# Where a small helical binder meets an acyl carrier protein

## The starting design

The target is an acyl carrier protein from Micromonosporaceae, one of a family of small helical proteins that carry growing acyl chains during biosynthesis.

Target sequence: MSTDLQTMVRDRIAQVLTDVTPAELDMSADLADQYGLTSLNKVLLVMSVCDESGVDVAHFTEQDVAAVRSGDDLVTALTAHQGAVA

The binder is a 92-residue minibinder built mainly from three helices.

Starting binder sequence: NLNLVLTKKERKVLEEIIEVIIEEFGDELDPEELPEIIAFAQKAFIFLKARANGGEEEEEEDEEEEEEELEEMKEKVIRLARIAVRLLKASN

A model of the two together, with the target as the first chain:
Amino acid sequence: MSTDLQTMVRDRIAQVLTDVTPAELDMSADLADQYGLTSLNKVLLVMSVCDESGVDVAHFTEQDVAAVRSGDDLVTALTAHQGAVA
Amino acid sequence: NLNLVLTKKERKVLEEIIEVIIEEFGDELDPEELPEIIAFAQKAFIFLKARANGGEEEEEEDEEEEEEELEEMKEKVIRLARIAVRLLKASN
């Protein structure tokens, strides 16, 4: 579950950024600072990872989305909103 | 270009989404910001459509079932647009 989630998030971030591969992506880097992620593209990213992970995007507030700065932050946010899956 | 990607029903739903965005956010967005939010909503809708169809288009037997899926997509896009507006205004 966590391996799938982290891998999925990495893939979706690389897809949104277009100029970095999943393998090259630094999950700890600030996405706006290092990769130029715009605010609007961040919301698209959150939507896509919620859709793929089964998290209801309704659980994310503006503050929750604003707090996501890195790929690791996004994984943490999804885990916090996702029920445990065995 | 959207006519080549979307069915008539999907275009109608997208037009409804844009109308809601203009009604709900038009007064609080600057003239340069509103087109950005509309473009965002179009991208979000197309993304959700592509995932719902799995990239293959096959006619559903039930028009009612299709309308329920489209209504869910509409609600998601509008909610995401609201978050996007708040983030855009916060960064300004």
């Amino acid at each position: 579950m966590s391996t799938d989630l982290q891998t999925m998030v990495r893939d979706r971030i690389a897809q949104v950024l277009t100029d970095v591969t999943p393998a090259e992506l630094d999950m700890s880097a600030d996405l706006a600072d290092q990769y130029g992620l715009t605010s609007l593209n961040k919301v698209l990213l959150v939507m896509s990872v919620c859709d793929e992970s089964g998290v209801d995007v309704a659980h994310f507030t503006e503050q929750d989305v604003a707090a996501v700065r890195s790929g690791d932050d996004l994984v943490t946010a999804l885990t916090a909103h996702q029920g445990a899956v065995a | 270009n959207l006519n080549l990607v979307l069915t008539k029903k999907e275009r109608k739903v997208l037009e409804e989404i844009i109308e809601v965005i203009i009604e709900e956010f038009g007064d609080e967005l600057d003239p340069e910001e509103l087109p950005e939010i509309i473009a965002f909503a179009q991208k979000a809708f197309i993304f959700l459509k592509a995932r719902a169809n799995g990239g293959e288009e096959e006619e559903e037997e039930d028009e009612e079932e299709e309308e329920e899926e489209l209504e869910e997509m509409k609600e998601k896009v509008i909610r995401l647009a609201r978050i996007a507006v708040r983030l855009l205004k916060a960064s300004n």

Helices 2 and 3 of the binder make the contacts. In helix 2, Phe40 and Lys43 lie against the target's Leu44, with Phe40 also reaching its Leu40 and Val43. Further along, Phe47 and Leu48 cover the target's Met47, and Arg51 pairs with its Asp51 and Glu52. In helix 3, Arg79 and Leu80 meet the stretch around the target's Val57 and Ala58, while Ile83, Arg86 and Leu87 run along its Val43, Glu62, Val65 and Ala66.

The structures are predicted, and each verdict on binding is computed from them; nothing here is measured. Each round edits the incumbent, the best design so far, which at first is the starting design.

## Helix 3 beside the target's Ala58 and Glu62

Problem: Round 1 makes four edits, R51Q, R79K, I83N and R86E. Arg51 forms salt bridges with the target's Asp51 and Glu52, though the target's Arg12, a like charge, is close by. Arg79 packs on the target's Ala58 and hydrogen-bonds to its backbone, Ile83 packs on Val43 and Val65, and Arg86 lies on Glu62. Claim: this variant is predicted to bind better than the incumbent. Agree or disagree?

Solution: Disagree; it is predicted to bind far worse, and the incumbent stays. The model finds no placement it can trust, so there are no new contacts to read. One likely factor is charge, since Glu86 would face the target's Glu62, but four edits together leave the blame shared.

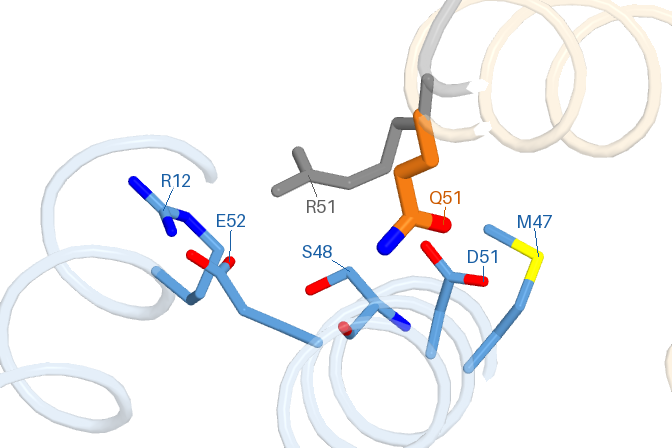
The R51Q edit laid onto the earlier design's pose, with the old side chain in gray, the new one in orange, and target residues including Asp51, Glu52 and Arg12 in blue. Only one of the repeated predictions is pictured each time, with dashes for its possible hydrogen bonds; only those that persist from model to model count as bonds in the text.

Problem: Round 2 makes a single edit, R79H, at the arginine that packs on the target's Ala58 and hydrogen-bonds to its backbone. With this edit, would the binder be expected to hold the target more firmly?

Solution: Yes, much more firmly, by prediction, and R79H is carried forward. His79 still packs on Ala58, and its side chain now hydrogen-bonds to the backbone of the target's Phe60. Elsewhere, the binder's Lys76 comes to rest on Val57. A compact ring that can both pack and hydrogen-bond plausibly suits this spot, though the contacts alone hardly explain so large a gain.

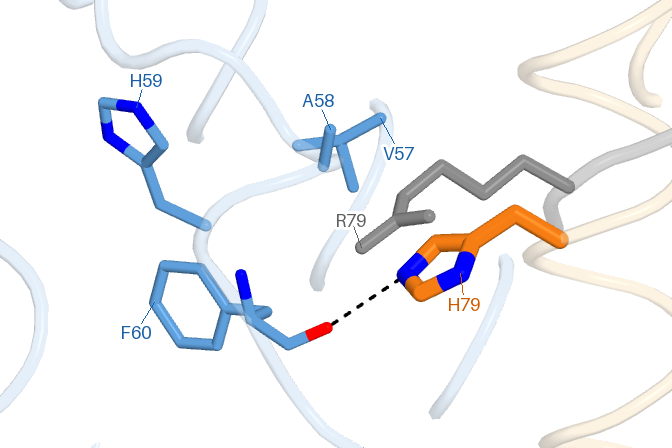
The R79H edit beside the target's Val57, Ala58, His59 and Phe60.

Problem: Round 3 combines R51E, H79V, I83K and R86K. Arg51 holds its salt bridges to the target's Asp51 and Glu52, and His79 has the contacts just described. Ile83 packs on Glu62 and Val65, and Arg86 on Glu62. How should the variant rank against the incumbent in predicted binding?

Solution: Far below it, so the incumbent stands. Again the predicted complex does not settle, and no contacts can be compared. Glu51 would probably repel the target's Asp51 and Glu52, but the round cannot separate that from the other three edits.

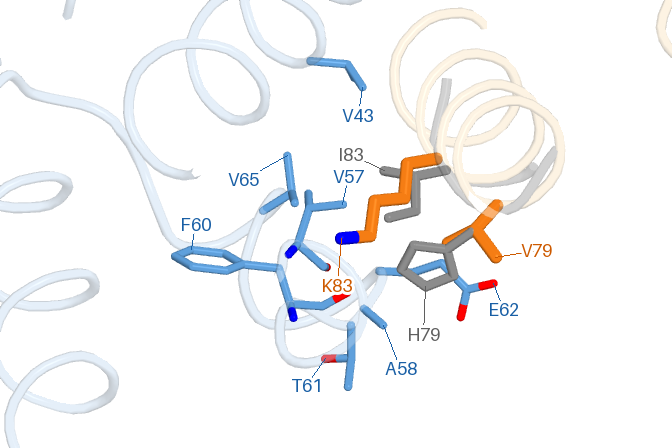
The I83K and H79V edits laid onto the earlier design's pose, near the target's Val43, Ala58, Phe60, Glu62 and Val65.

Problem: Round 4 is E75R, which reverses a charge on helix 3. Glu75 has no lasting contact with the target. Classify the expected effect on interface affinity: enhancing, neutral or detrimental?

Solution: Neutral, as far as the prediction can tell, and the edit is not kept. Arg75 finds no steady partner on the target either. The side chain probably lies too far from the interface for its charge to matter.

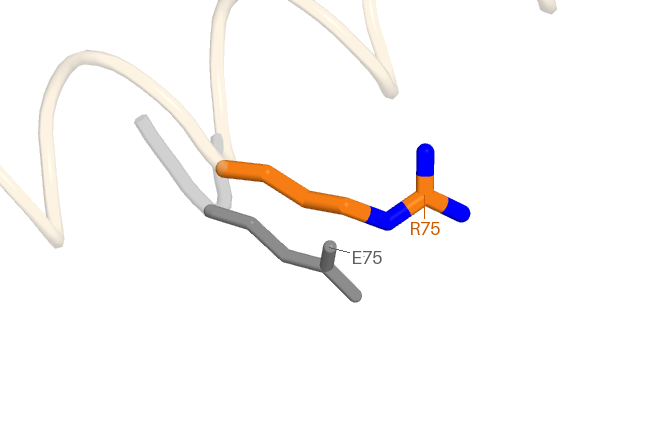
The E75R edit, with no target residue close enough to be drawn.

Problem: Round 5 is R86G, which removes the whole side chain that lies against the target's Glu62. Is it expected to increase the binder's affinity?

Solution: No; no real change is expected, and the incumbent keeps Arg86. Gly86 only grazes Glu62, while the binder's Leu88 gains a contact with the target's Leu40. The arginine's contact here seems to contribute little.

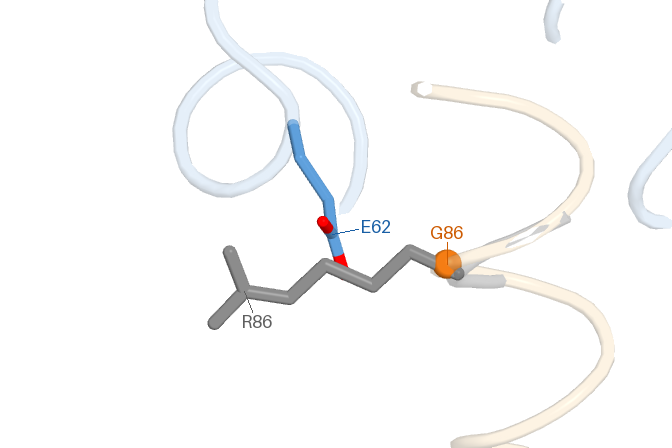
The R86G edit beside the target's Glu62.

Problem: Round 6 returns to position 79 with H79M. His79 packs on the target's Ala58 and hydrogen-bonds to the backbone of Phe60. Which direction does predicted binding move?

Solution: Downward, clearly, so histidine stays. Met79 still packs on Ala58, but the hydrogen bond to Phe60 is gone. Methionine's side chain is a poor hydrogen-bonding group, which probably accounts for at least part of the drop.

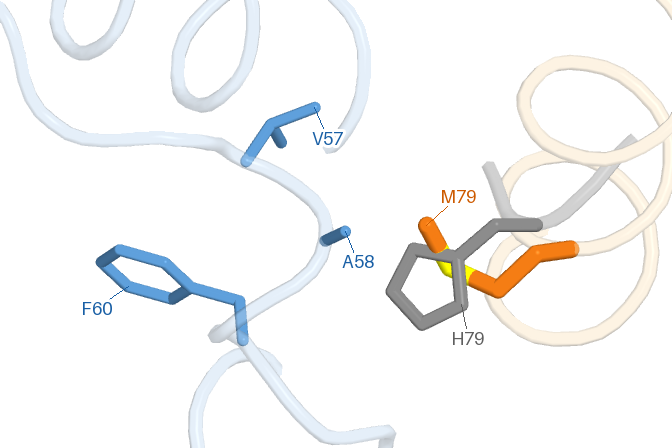
The H79M edit beside the target's Val57, Ala58 and Phe60.

## Both helices at once

Problem: Round 7 joins E36K, R51K, L80Y and L87S. Glu36 just grazes the target's Leu40, and Arg51 pairs with Asp51 and Glu52. Leu80 packs on Val43, Met47 and Val57, and Leu87 on Val65 and Ala66. Claim: the variant is predicted to outbind the incumbent. Agree or disagree?

Solution: Disagree; the prediction is far worse, and none of the edits is kept. Lys36 now packs on Leu40. Lys51 keeps Asp51, adding a hydrogen bond to its backbone, but loses Glu52. Tyr80 loses Val43, and Ser87 only brushes Ser39 and Val43. Ser91 gains a hydrogen bond to the target's Ser39, but Leu48 loses Met47, Lys76 loses Val57, and His79 loses its hydrogen bond. Serine is probably too small to replace Leu87's packing, though its share of the loss is unknown.

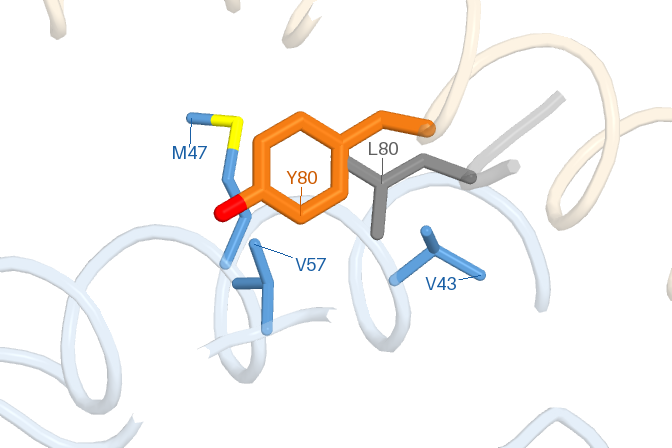
The L80Y edit beside the target's Val43, Met47 and Val57.

Problem: Round 8 brings R51K, A84T, R86G and S91Y. Arg51 has its two salt bridges and Arg86 packs on the target's Glu62. Ala84 lightly touches Leu40 and Val43, and Ser91 lightly touches Ser39. Would this set be expected to make the binder hold on more firmly?

Solution: No, less firmly, by a plain margin in the prediction, and the incumbent remains. Lys51 keeps both salt bridges, with the target's Arg12 nearby. Thr84 packs on Leu40, Gly86 hardly meets Glu62, and Tyr91 makes only glancing contact with Ser39, Lys42 and Ala66. These contacts do not explain the drop. R86G alone looks neutral in round 5, so the cause probably lies in the other edits or in the combination.

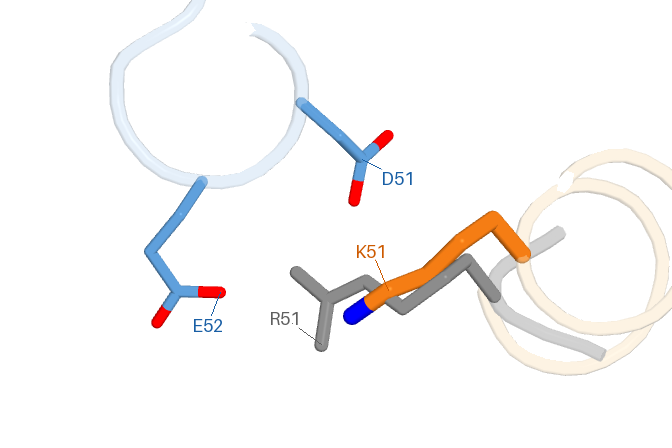
The R51K edit beside the target's Asp51 and Glu52.

Problem: Round 9 makes E56D, V77I, H79K and I83L. Glu56, in a loop, and Val77 have no steady target contact. His79 packs on Ala58 and hydrogen-bonds to the backbone of Phe60, and Ile83 packs on Glu62 and Val65. Where should the variant rank in predicted binding?

Solution: Far below the incumbent, which stays. Asp56 and Ile77 still touch nothing steadily. Leu83 keeps its contacts and adds Val43, while the binder's Glu36 and Ile37 now pack on Leu40. Lys79, however, has no lasting contact. Losing histidine's contacts is the likeliest problem, in keeping with round 6, though the edits are not separated.

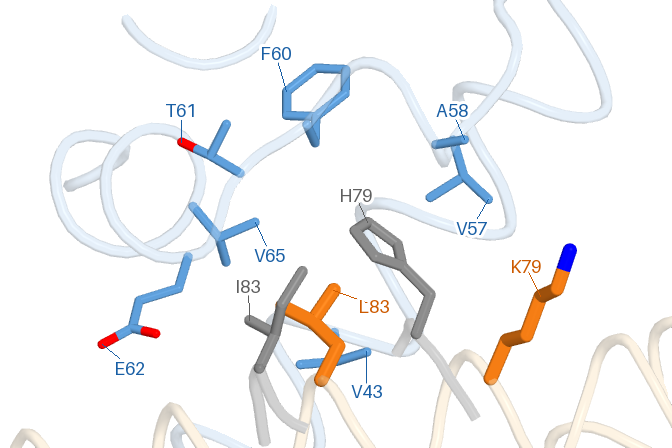
The I83L and H79K edits near the target's Val43, Ala58, Phe60, Glu62 and Val65.

## Around the target's Met47 and Val57

Problem: Round 10 combines L48Y, K76I, L80V and L87Q. Leu48 packs on the target's Met47, and Lys76 on Val57. Leu80 covers Val43, Met47 and Val57, and Leu87 packs on Val65 and Ala66. Classify the expected effect on affinity: enhancing, neutral or detrimental?

Solution: Enhancing, by a plain margin in the prediction, and all four edits are carried forward together. Tyr48 keeps Met47, Ile76 packs on both Val57 and Ala58, and Val80 keeps Met47 and Val57 but gives up Val43. Gln87 packs on Val43 and Val65, hydrogen-bonds to Lys42, and uses its own backbone to hydrogen-bond to Ser39. The binder's Phe40 also gains Met47. Replacing a charged lysine with greasy isoleucine beside Val57 and Ala58 probably helps, but no single edit can claim the gain.

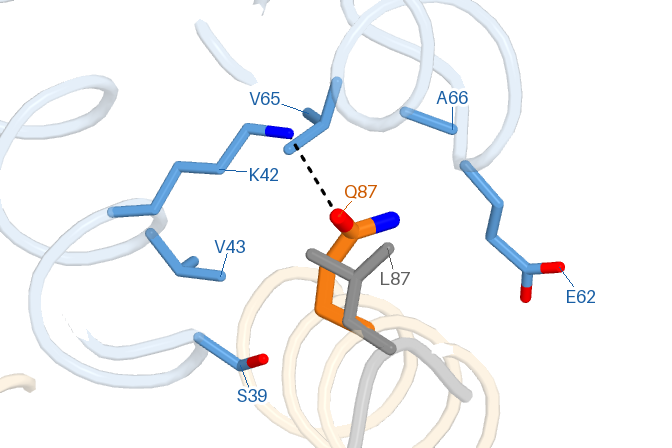
The L87Q edit near the target's Ser39, Lys42, Val43 and Val65.

Problem: Round 11 tries I37Q, F47Y, Y48M and A84R. Ile37 grazes the target's Leu40, and Ala84 grazes Leu40 and Val43. Phe47 packs on Met47, Ser48 and Asp51, and Tyr48 on Met47. Is an increase in affinity expected?

Solution: No; a large decrease is expected, and the incumbent holds. The model gives no dependable pose, so the new contacts are unknown. Placing polar Gln37 and charged Arg84 near greasy Leu40 is a likely handicap, but the four edits cannot be told apart.

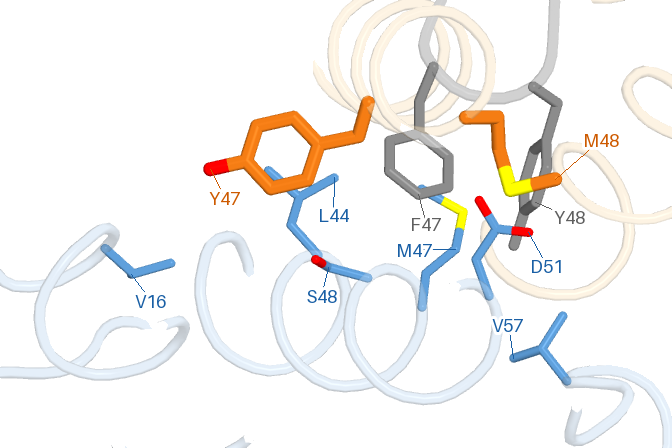
The F47Y and Y48M edits near the target's Leu44, Met47, Ser48, Asp51 and Val57.

Problem: Round 12 sets I22R, E36Q, Y48L and R86G together. Ile22, in helix 1, has no steady target contact, and Glu36 just touches Leu40. Tyr48 packs on Met47, and Arg86 both packs on and forms a salt bridge with Glu62. Which way does predicted binding go?

Solution: Downward, by a plain margin, and nothing is carried forward. Arg22 still has no steady contact, Gln36 still only touches Leu40, and Leu48 still packs on Met47. Gly86 barely reaches Glu62. Ile83 gains Thr61, but Phe40 loses Met47. The loss of charge pairing at position 86 may contribute, but this round alone cannot assign the cause.

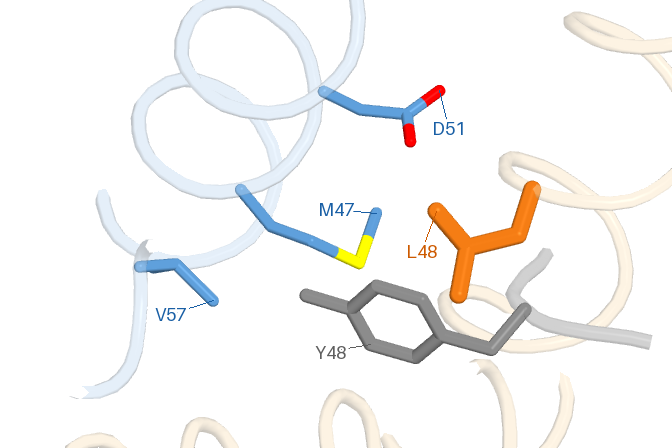
The Y48L edit near the target's Met47, Asp51 and Val57.

Problem: Round 13 makes Y48L alone, at the tyrosine that packs on the target's Met47. Claim: the variant is predicted to bind better than the incumbent. Agree or disagree?

Solution: Disagree; it is predicted to bind worse, by a plain margin, so tyrosine stays. Leu48 still packs on Met47, but Phe40 again loses its contact there. Leucine lacks tyrosine's broad aromatic ring, which may help keep this cluster together. The edit could also account for some of round 12's drop.

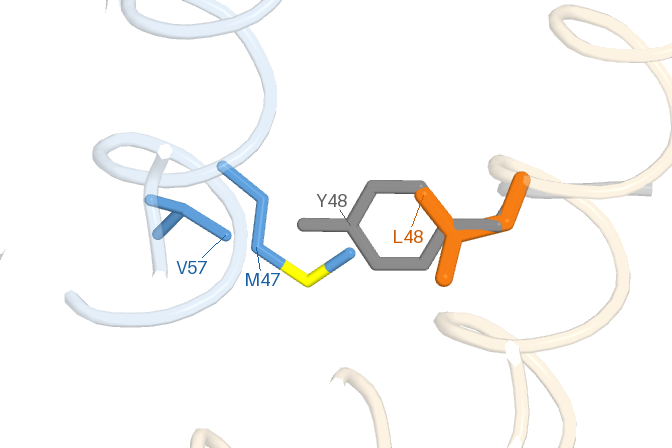
The Y48L edit beside the target's Met47 and Val57.

Problem: Round 14 makes I37A, A44V, I76Q and A84P. Ile37 lightly touches the target's Leu40, and Ala84 lightly touches Leu40 and Val43. Ala44 packs on Met47, and Ile76 on Val57 and Ala58. Would the binder be expected to hold more firmly?

Solution: No, far less firmly, and the incumbent is unchanged. There is no reliable predicted placement from which to read contacts. Polar Gln76 is a likely poor match for Val57 and Ala58, though any of the other edits could share the fault.

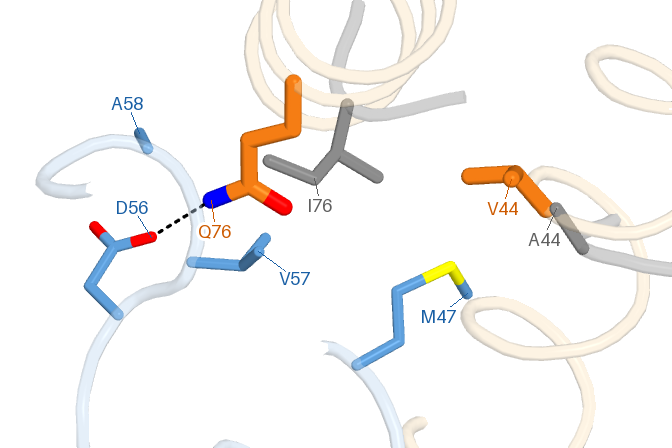
The I76Q and A44V edits near the target's Met47, Asp56, Val57 and Ala58.

## Charge and packing along helix 2

Problem: Round 15 combines Y48F, R51E, R82E and Q87R. Tyr48 packs on the target's Met47, Arg51 forms a salt bridge with Asp51, and Arg82 just touches Glu62. Gln87 packs on Val43 and Val65 and hydrogen-bonds to Lys42 and, through its own backbone, to Ser39. How should the variant rank in predicted binding?

Solution: Far below the incumbent, which remains. The binder sits differently on the target. Phe48 meets Leu40 and Val43, Glu51 packs on Val43 and Val65 and pairs with Lys42, Glu82 has no steady contact, and Arg87 pairs with Asp51 and Glu52. In the old pose Glu51 would face Asp51, so like-charge repulsion probably favors the shift.

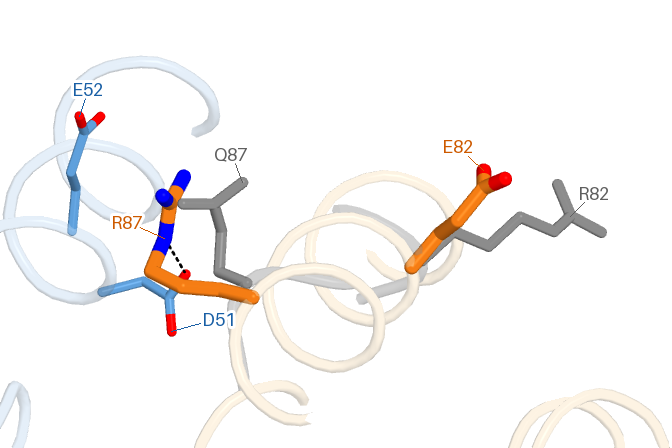
The Q87R and R82E edits, with the old binder laid onto the new pose, near the target's Asp51 and Glu52.

Problem: Round 16 is F47M. Phe47 packs on the target's Met47, Ser48 and Asp51. Classify the expected effect on affinity: enhancing, neutral or detrimental?

Solution: Detrimental, by a plain margin in the prediction, so phenylalanine stays. The binder's new Met47 touches only the target's own Met47, and His79 loses a hydrogen bond to the backbone of Val57. Methionine has no aromatic ring, and probably covers this surface less well.

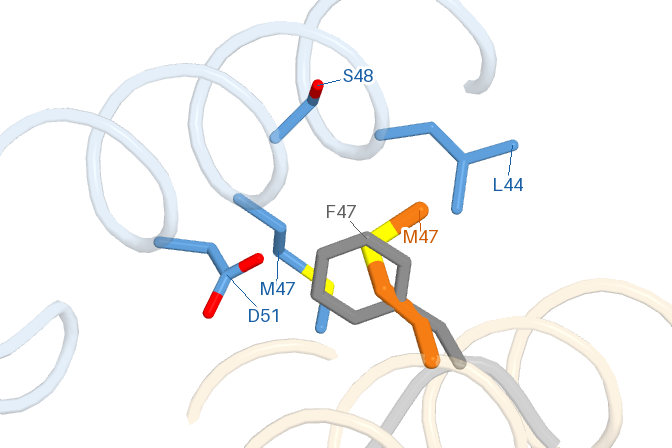
The F47M edit near the target's Leu44, Met47, Ser48 and Asp51.

Problem: Round 17 is K49A, at a helix 2 lysine with no steady target contact. Is it expected to raise the binder's affinity?

Solution: No; no real change is expected, and the incumbent stands. Ala49 touches nothing steadily either, although Arg86 loses its salt bridge with Glu62. A side chain away from the interface probably has little direct effect.

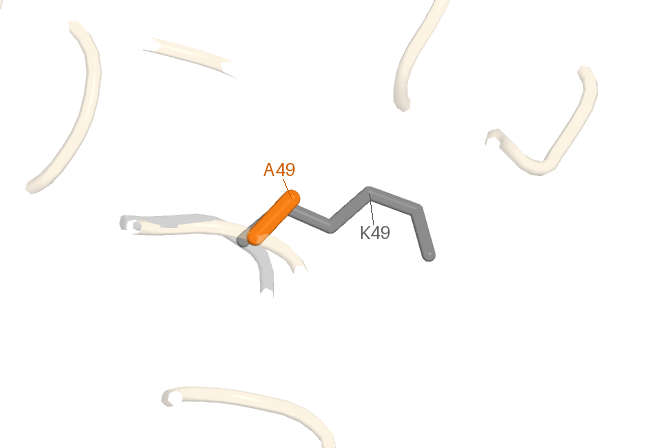
The K49A edit, with no target residue close enough to be drawn.

## The final design

The overall best is the incumbent from round 10, which carries R79H, L48Y, K76I, L80V and L87Q. It is predicted to bind far better than the starting design, with a confident interface.

Final binder sequence: NLNLVLTKKERKVLEEIIEVIIEEFGDELDPEELPEIIAFAQKAFIFYKARANGGEEEEEEDEEEEEEELEEMKEIVIHVARIAVRQLKASN

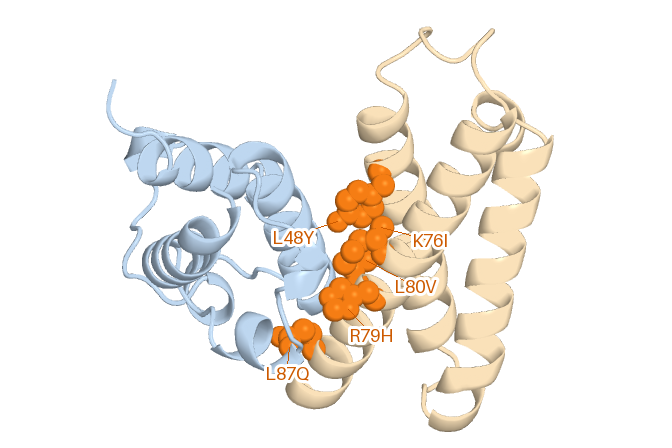
The whole final complex, with the target in pale blue, the binder in pale orange, and the side chains that differ from the start as orange spheres.

## What this target wants from a binder

The predictions favor a greasy, partly aromatic helix 2 over the target's Met47. Phe47 and Tyr48 have the clearest support, since F47M and Y48L each weaken predicted binding alone. Phe40 and Ala44 complete that surface, but Phe40 is never edited and A44V appears only in a group.

On helix 3, position 79 favors a side chain that packs on Ala58 and hydrogen-bonds to the nearby backbone. Histidine does both, and beats arginine and methionine in single edits. Ile76 and Val80 offer greasy contacts to Val57, and Gln87 combines packing with hydrogen bonds, but these arrive together with Tyr48, so their separate worth is unknown. Ile83 suits the surface around Val43 and Val65; its replacements appear only in losing groups.

At position 51, positive charge fits the target's Asp51. Glutamate there appears only in rounds that fare far worse, and lysine keeps the salt bridge to Asp51 yet also appears only in losing groups, so arginine is the safer choice. Arg86 looks less important, since removing it alone changed little in the earlier incumbent.

The predictions advise against acidic side chains facing Asp51 or Glu62, and against polar ones facing Val57 and Ala58. They also give little reason to expect gains from positions without target contact, such as 49 and 75.